Engineer: The target is an HPF/RaiA family ribosome-associated protein from a Saprospiraceae bacterium, possibly just one domain of it, and the binder is a nanobody.

The target sequence: MMTVSIQSVHFDADQKLLNYIESKVQSLSRLLKGHKIHARIVLRLEKVSRIQDKIVEIIVDLPKKTCIAKSINKSFDKALAEALGSLKMQARKHMDKLQNE

The starting nanobody: QVQLVESGGGLVQAGGSLRLSCAASRRTLSSYVVAWFRQAPGKEREFVAKISKSGILVTYGDSVKGRFTISRDKGKNTVYLQMDSLKPEDTAVYYCAAVTGGFSVSRPSAFDYWGQGTQVTVSS

In silico complex, binder last:
């Protein structure tokens, strides 16, 4: 079973964002089925003004490796999608490597 | 109506561990967001941790991050709070609370059902 801890740095994530995160992490859960995995998602706002100011960082501890992905975008939805895509690629590659040992 | 019952409190030395349990007397907790709060003498209730209905999302109070872990059992009948690396500052009455609403709010007023509390005492 996978759990995801959410941290919103210096702001409160609203219910729509939390629902979106919960729905999107299902694809990570399917990829890592059969393993007890804890993921951490950190949501930040960039303090130095830019158009792309929503930051998502995802950290997953796998056997023998910590996978980290970070993205910045105009919205948390887009930043999450990008970071999650990158994280899943890293995790797939690592899990495939472990199977070939 | 839901009656919540906490268990697992007690006396432990600093650096030790305890696991608290929360269960409902007449139904499962599967349709509830469940949270732990704590209250030290003379202080207001402090948010400790919460877990979504599905068990997928969790959040923690700043003072307990990295030391405490909230979880559900497979049947979603029980919610646990694993407390590791305990400090004297963790001494408090710990309360389980539940609500059918959303996961976004960590204030005590957002929760409809409360247990009676279980005492945790951490000696130095």
């Amino acid at each position: 079973m996978m759990t995801v801890s959410i941290q919103s740095v210096h702001f409160d994530a609203d219910q729509k964002l939390l629902n979106y995160i919960e729905s999107k992490v299902q694809s990570l859960s399917r990829l890592l089925k059969g393993h007890k995995i804890h993921a951490r998602i950190v949501l930040r706002l960039e303090k130095v003004s830019r158009i792309q100011d929503k930051i998502v960082e995802i950290i997953v501890d796998l056997p023998k490796k910590t996978c980290i992905a970070k993205s910045i975008n105009k919205s948390f939805d887009k930043a999450l999608a990008e970071a999650l895509g990158s994280l899943k690629m890293q995790a797939r590659k690592h899990m495939d490597k472990l199977q070939n040992e | 109506q839901v009656q919540l019952v906490e268990s697992g409190g007690g006396l432990v030395q600093a650096g030790g561990s305890l696991r608290l349990s929360c269960a409902a007397s007449r139904r499962t907790l599967s349709s509830y967001v469940v949270a732990w709060f704590r209250q030290a003498p003379g202080k207001e209730r402090e948010f400790v941790a919460k877990i979504s209905k599905s068990g997928i999302l969790v959040t923690y109070g700043d003072s307990v991050k990295g030391r405490f872990t909230i979880s559900r059992d497979k049947g979603k009948n029980t919610v646990y709070l694993q407390m590791d690396s305990l400090k004297p500052e963790d001494t408090a009455v710990y309360y389980c609370a539940a609500v059918t609403g959303g996961f976004s709010v960590s204030r005590p007023s957002a929760f409809d059902y409360w247990g009676q509390g279980t005492q945790v005492t951490v000696s130095s």

Where is the site?

Analyst: It spans the target's strand residues Met2 to Gln7 and His38, loop residues Ala13 and Asp14, and helical residues Gln15, Leu18, Ile21, Glu22, Val25 and Gln26. Numbering runs sequentially along each chain, without an antibody scheme. Every structure and change in binding here is computed, not measured.

Engineer: How does the starting design sit there?

Analyst: In its CDR2, Ile56 and Val58 form backbone hydrogen bonds with the target strand, Leu57 lies between strand and helix, and Ser52 and Ser54 hydrogen-bond to target Glu22. In CDR3, Phe103 and Ser104 hold target Gln15. This design is the first incumbent, the best so far, on which each candidate is built and against which it is judged.

Engineer: Is binding preserved with the binder's Ile56 to Asn and Gly102 to Tyr?

Analyst: No, it's predicted to fall sharply. Ile56 bonds to target Val4 through its backbone and rests against Glu22, while Gly102 only grazes Gln15. The candidate has no reliable placement, so its contacts are unknown. Polar Asn may replace Ile poorly, but either change could be responsible.

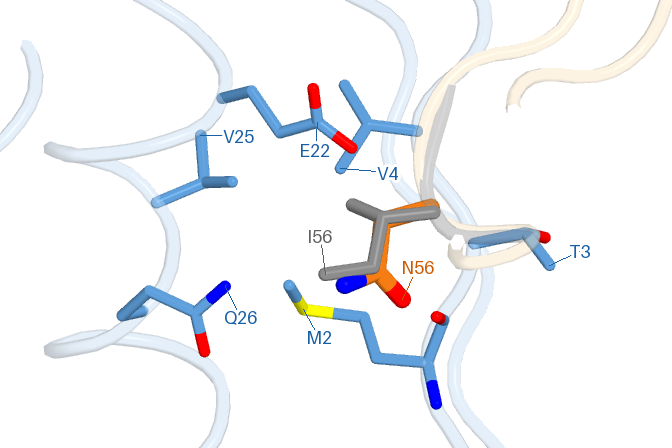
Ile56 to Asn overlaid on the incumbent's pose near target Val4 and Glu22, with the old side chain gray, the new one orange and target residues blue. Only one of the repeated predictions is pictured each time, with dashes for its possible hydrogen bonds; a bond that most other predictions lack is treated as absent in the text.

Engineer: After Leu57 to Thr and Thr59 to Leu, how well does it bind?

Analyst: Probably far less well, and its position becomes uncertain. Leu57 nestles against target Val4, Ile6, Leu18 and Glu22, and Thr59 meets Ile6. A short, polar Thr57 may underfill that largely hydrophobic patch, though the two changes can't be separated.

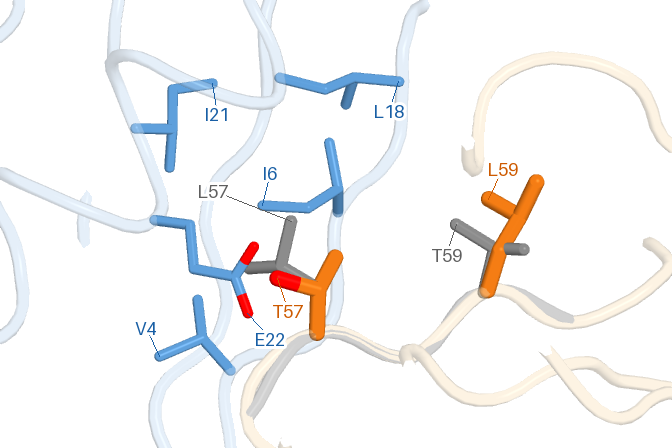
Leu57 to Thr and Thr59 to Leu overlaid on the incumbent's pose, near target Val4, Ile6, Leu18 and Glu22.

Engineer: How does Leu57 to Trp alone rank?

Analyst: Far below the incumbent in predicted binding, with no dependable pose. Trp keeps the hydrophobic character, so I infer that its broad, rigid ring doesn't fit where Leu lies between the target's strand and helix.

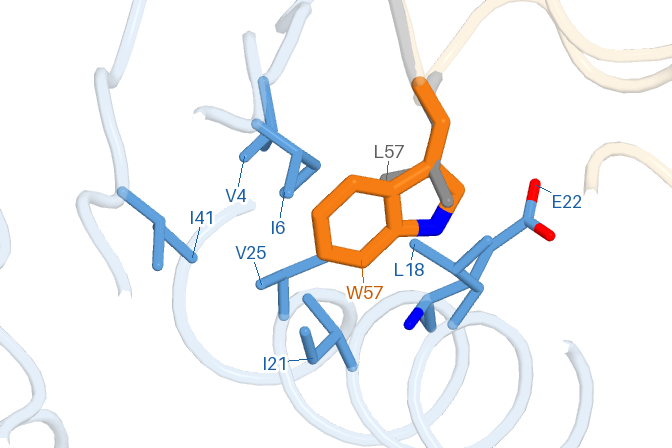
Leu57 to Trp overlaid on the incumbent's pose, among target Val4, Ile6, Leu18, Ile21 and Glu22.

Engineer: Does Val58 to Ile with Ser104 to Tyr gain or lose affinity?

Analyst: It's predicted to lose a great deal. Val58 pairs its backbone with target Val4 and Ile6 and touches Ser5, while Ser104 hydrogen-bonds to Gln15. Tyr could be too long to reproduce Ser's bonding, but with two changes and no settled pose, that is conjecture.

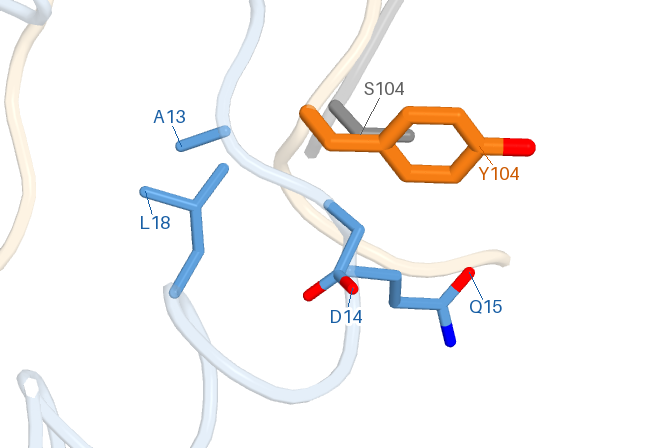
Ser104 to Tyr beside target Ala13, Asp14, Gln15 and Leu18.

Engineer: What's the likely effect of Thr59 to Arg?

Analyst: Likely a large loss in binding, with no trustworthy fit. Thr59 sits against target Ile6, and a long, charged side chain is plausibly a poor neighbour for that nonpolar surface.

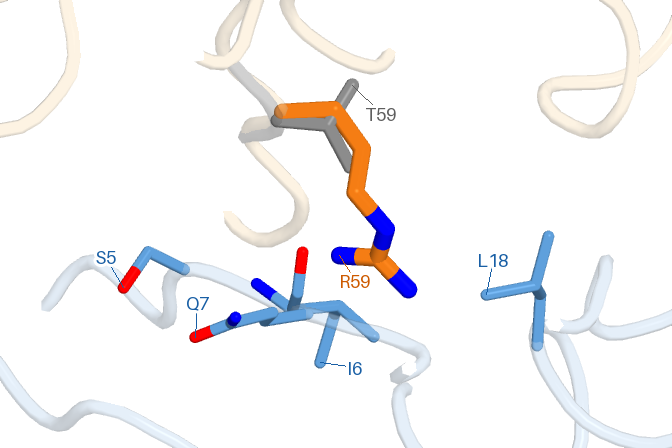
Thr59 to Arg overlaid on the incumbent's pose, near target Ser5, Ile6, Gln7 and Leu18.

Engineer: Do Ser52 to Leu and Ser54 to Asn make a weaker or stronger partner?

Analyst: Much weaker, the prediction suggests, and the pose is unresolved. Both serines hydrogen-bond to target Glu22. Leu's side chain can't do that and Asn reaches differently, so the pair may disrupt the hold on that carboxylate.

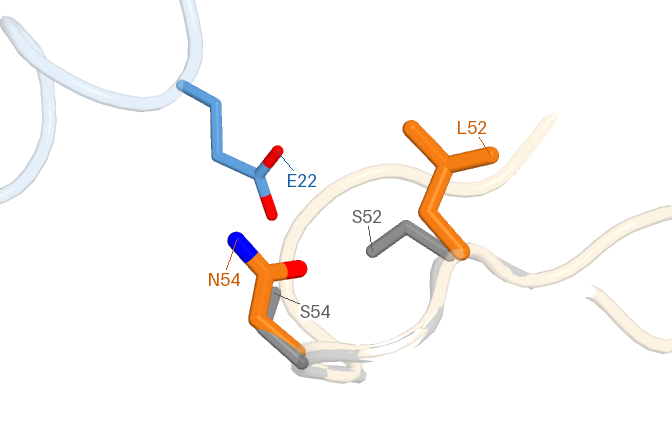
Ser52 to Leu and Ser54 to Asn overlaid on the incumbent's pose, beside target Glu22.

Engineer: Does binding survive Ser54 to Pro with Gly102 to Ala?

Analyst: No, a steep drop is predicted, without a credible placement. Pro has neither a hydroxyl nor a backbone NH to offer target Glu22, and it constrains the loop. Ala102, replacing a glycine that hardly reaches target Gln15, may contribute too.

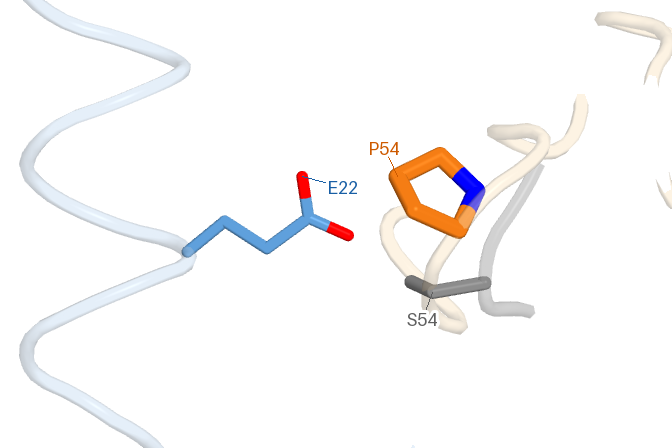
Ser54 to Pro overlaid on the incumbent's pose, beside target Glu22.

Engineer: How well does it bind after Val58 to Leu and Val99 to Thr?

Analyst: Probably far better than before. Leu58 keeps the backbone bonds to target Val4 and Ile6 and extends its side-chain contact from Ser5 to Thr3 as well, although the binder's Leu57 loses touch with Val4. Position 99 has no lasting target contact as Val or Thr. Wider coverage of the strand is a plausible explanation, but neither change is tested alone. Both carry forward in the new incumbent.

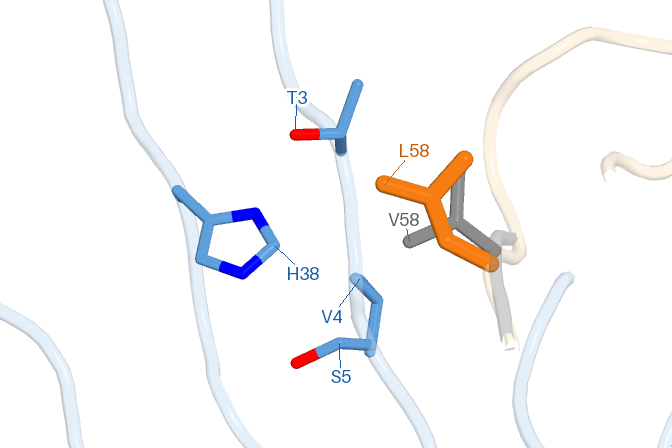
Val58 to Leu with target Thr3, Val4, Ser5 and His38.

Engineer: Where does Ser31 to Asp rank?

Analyst: About level with the incumbent in predicted binding. This CDR1 position makes no sustained target contact before or after, so the added charge presumably has little to act on. The incumbent stays.

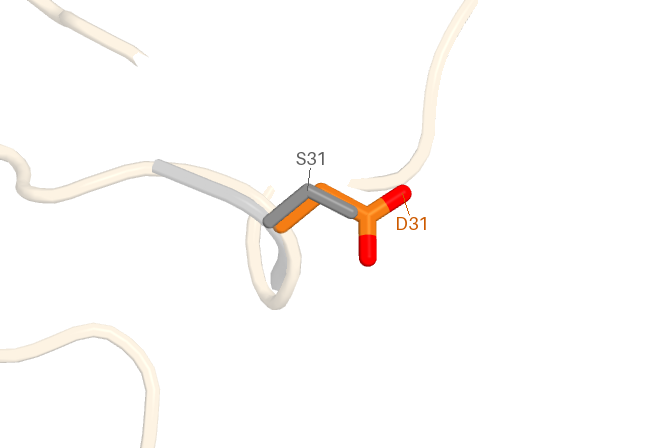
Ser31 to Asp, with no target residue close enough to be drawn.

Engineer: Is affinity gained or lost with Leu57 to Arg?

Analyst: The prediction is a heavy loss, with no clear docking position. Leu57 now touches target Ile6, Leu18 and Glu22. Arg might in principle pair with Glu22, but it would also put a charge against the hydrophobic residues, which probably costs more.

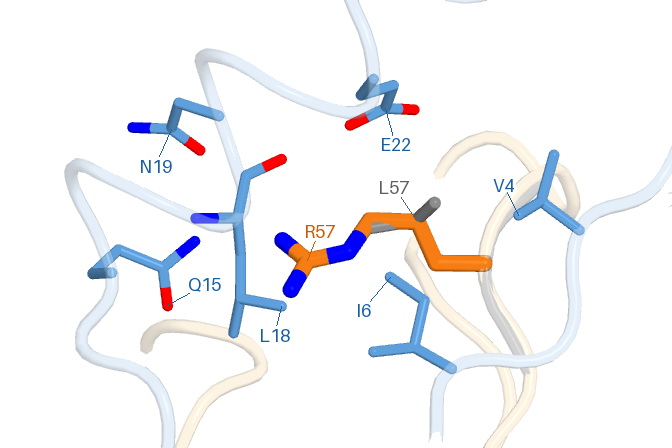
Leu57 to Arg overlaid on the incumbent's pose, near target Ile6, Leu18, Asn19 and Glu22.

Engineer: What is Leu57 to Phe likely to do?

Analyst: Likely weaken binding greatly, and again no pose is convincing. Phe is nonpolar and smaller than Trp, yet it too fares badly. The space by target Ile6 and Leu18 seems to favor Leu's branched shape over a flat ring.

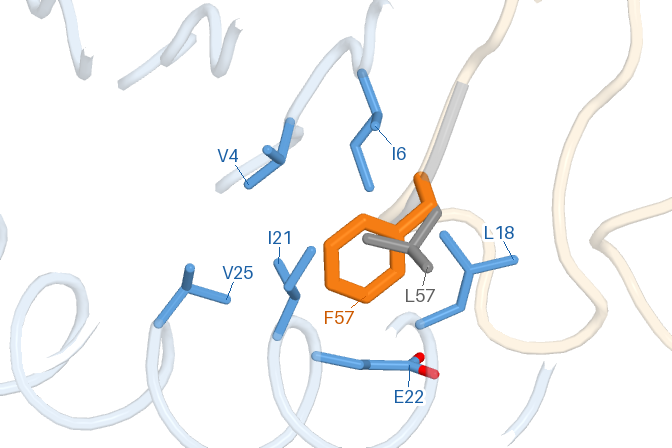
Leu57 to Phe overlaid on the incumbent's pose, among target Val4, Ile6, Leu18, Glu22 and Val25.

Engineer: Is the candidate with Ser54 to Ala and Ile56 to Thr weaker or stronger?

Analyst: Far weaker, as modelled, and it can't be placed reliably. Ala removes the hydroxyl that bonds to target Glu22, while Thr shortens the side chain resting on that same residue. Either could loosen the hold on the helix.

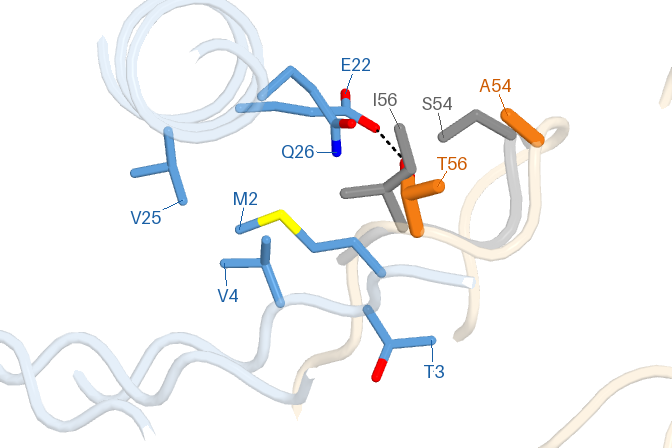
Ser54 to Ala and Ile56 to Thr near target Val4, Glu22, Val25 and Gln26.

Engineer: Is binding maintained with Ile56 to Thr and Leu57 to Thr?

Analyst: No, it's expected to be greatly reduced, with the pose in doubt. Thr generally suits a strand, but these changes trim the nonpolar surface that meets target Ile6, Leu18 and Glu22. Their separate shares are unknown.

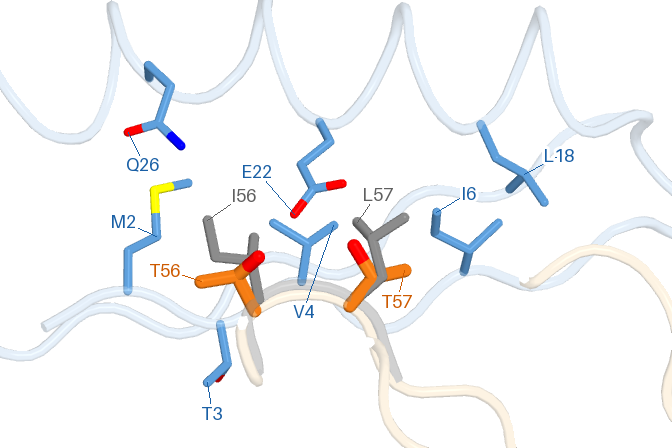
Ile56 to Thr and Leu57 to Thr overlaid on the incumbent's pose, near target Val4, Ile6, Leu18 and Glu22.

Engineer: After Ser31 to Asp together with Gly102 to Phe, how well does it bind?

Analyst: Probably better than before. Where Gly102 only brushes target Gln15, Phe lies against it, and the binder's Ser104 recovers a hydrogen bond to Gln15. Asp31 still makes no steady contact and is about neutral alone, so Phe102 is the likely cause, perhaps by steadying the glutamine. Both changes join the incumbent.

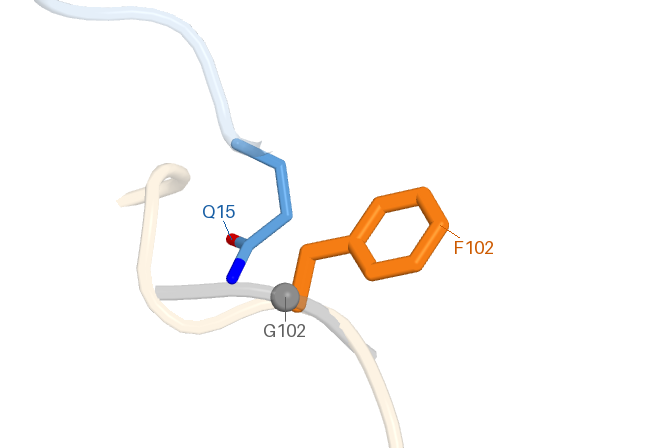
Gly102 to Phe beside target Gln15.

Engineer: How should Ser54 to Phe with Phe103 to Leu be ranked?

Analyst: Far below the incumbent, by prediction, with no secure pose. Phe54 puts a bulky ring where a hydroxyl bonds to target Glu22. Phe103 bonds to target Gln15 through its backbone, which Leu could in principle do too. That points toward position 54 without isolating it.

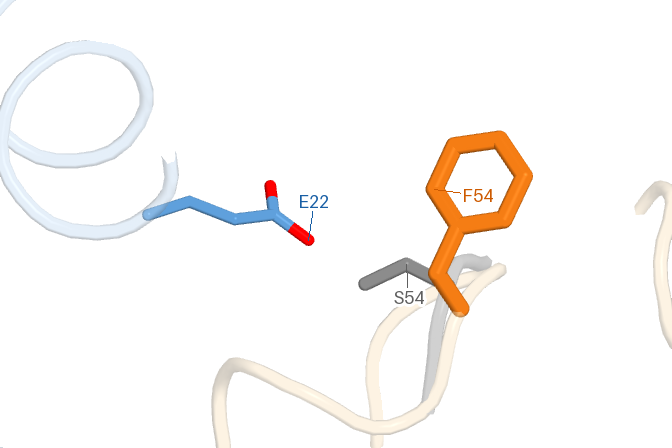
Ser54 to Phe overlaid on the incumbent's pose, beside target Glu22.

Engineer: Does Thr59 to Ile lose or gain affinity?

Analyst: It's predicted to gain. By now Thr59 only skims target Ile6, whereas Ile reaches target Leu18. The binder's Ile56 loses contact with Glu22, and its Leu58 loses side-chain packing with Val4, yet the balance is favorable. Ile keeps Thr's branching while swapping the hydroxyl for hydrocarbon, which seems to suit this hydrophobic spot. The earlier Leu59 came with Thr57, so it needn't contradict that. Ile59 carries forward.

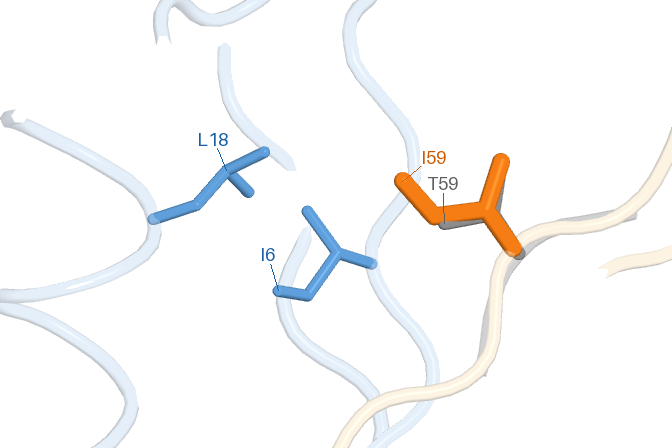
Thr59 to Ile with target Ile6 and Leu18.

Engineer: What's the likely effect of Phe102 back to Gly with Ser104 to Thr?

Analyst: Likely a large loss in binding. Gly102 scarcely meets target Gln15. Thr104 still touches Asp14 and Gln15 and adds Leu18, but lacks Ser's backbone and side-chain hydrogen bonds to Gln15. Packing gained elsewhere, from the binder's Ile56, Leu58 and Phe103 to target Glu22, Val4 and Leu18 respectively, doesn't compensate. I infer that the grip on Gln15 matters more, though the changes aren't separated.

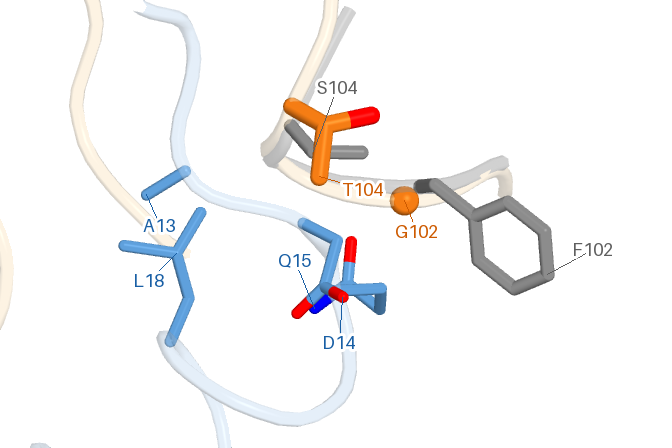
Phe102 to Gly and Ser104 to Thr near target Ala13, Asp14, Gln15 and Leu18.

Engineer: Which design is best overall?

Analyst: The one carrying Ser31 to Asp, Val58 to Leu, Thr59 to Ile, Val99 to Thr and Gly102 to Phe. It is predicted to bind far better than the start, with a confidently modelled interface. There, framework Lys65 also touches and hydrogen-bonds to target Gln7, while Ser52's bond to target Glu22 no longer appears.

Its sequence: QVQLVESGGGLVQAGGSLRLSCAASRRTLSDYVVAWFRQAPGKEREFVAKISKSGILLIYGDSVKGRFTISRDKGKNTVYLQMDSLKPEDTAVYYCAATTGFFSVSRPSAFDYWGQGTQVTVSS

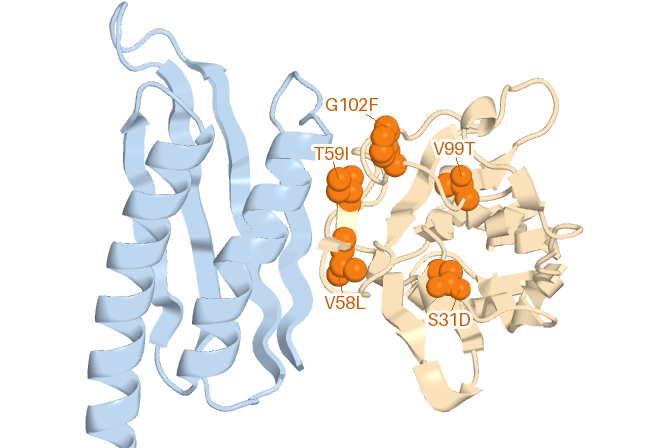
The whole final complex, with the target pale blue, the binder pale orange and side chains that differ from the start as orange spheres.

Engineer: So what does this target want from a binder?

Analyst: The predictions favor a CDR2 whose backbone at 56 and 58 pairs with target Val4 and Ile6, carrying aliphatic side chains: Ile56, Leu57 against Ile6, Leu18 and Glu22, Leu58 over Thr3 and Ser5, and Ile59 against Leu18. They favor a small hydroxyl at 54 for target Glu22, although Ser54 is only ever replaced alongside another change. Around target Gln15, they favor Phe102's ring, Phe103's backbone bond and Ser104's hydrogen bonds.

They argue most directly against aromatic rings or Arg at 57, and against Arg at 59. Paired changes also caution against polar replacements at 56 or 57, and against trading the hydrogen bonds to target Glu22 or Gln15 for extra bulk.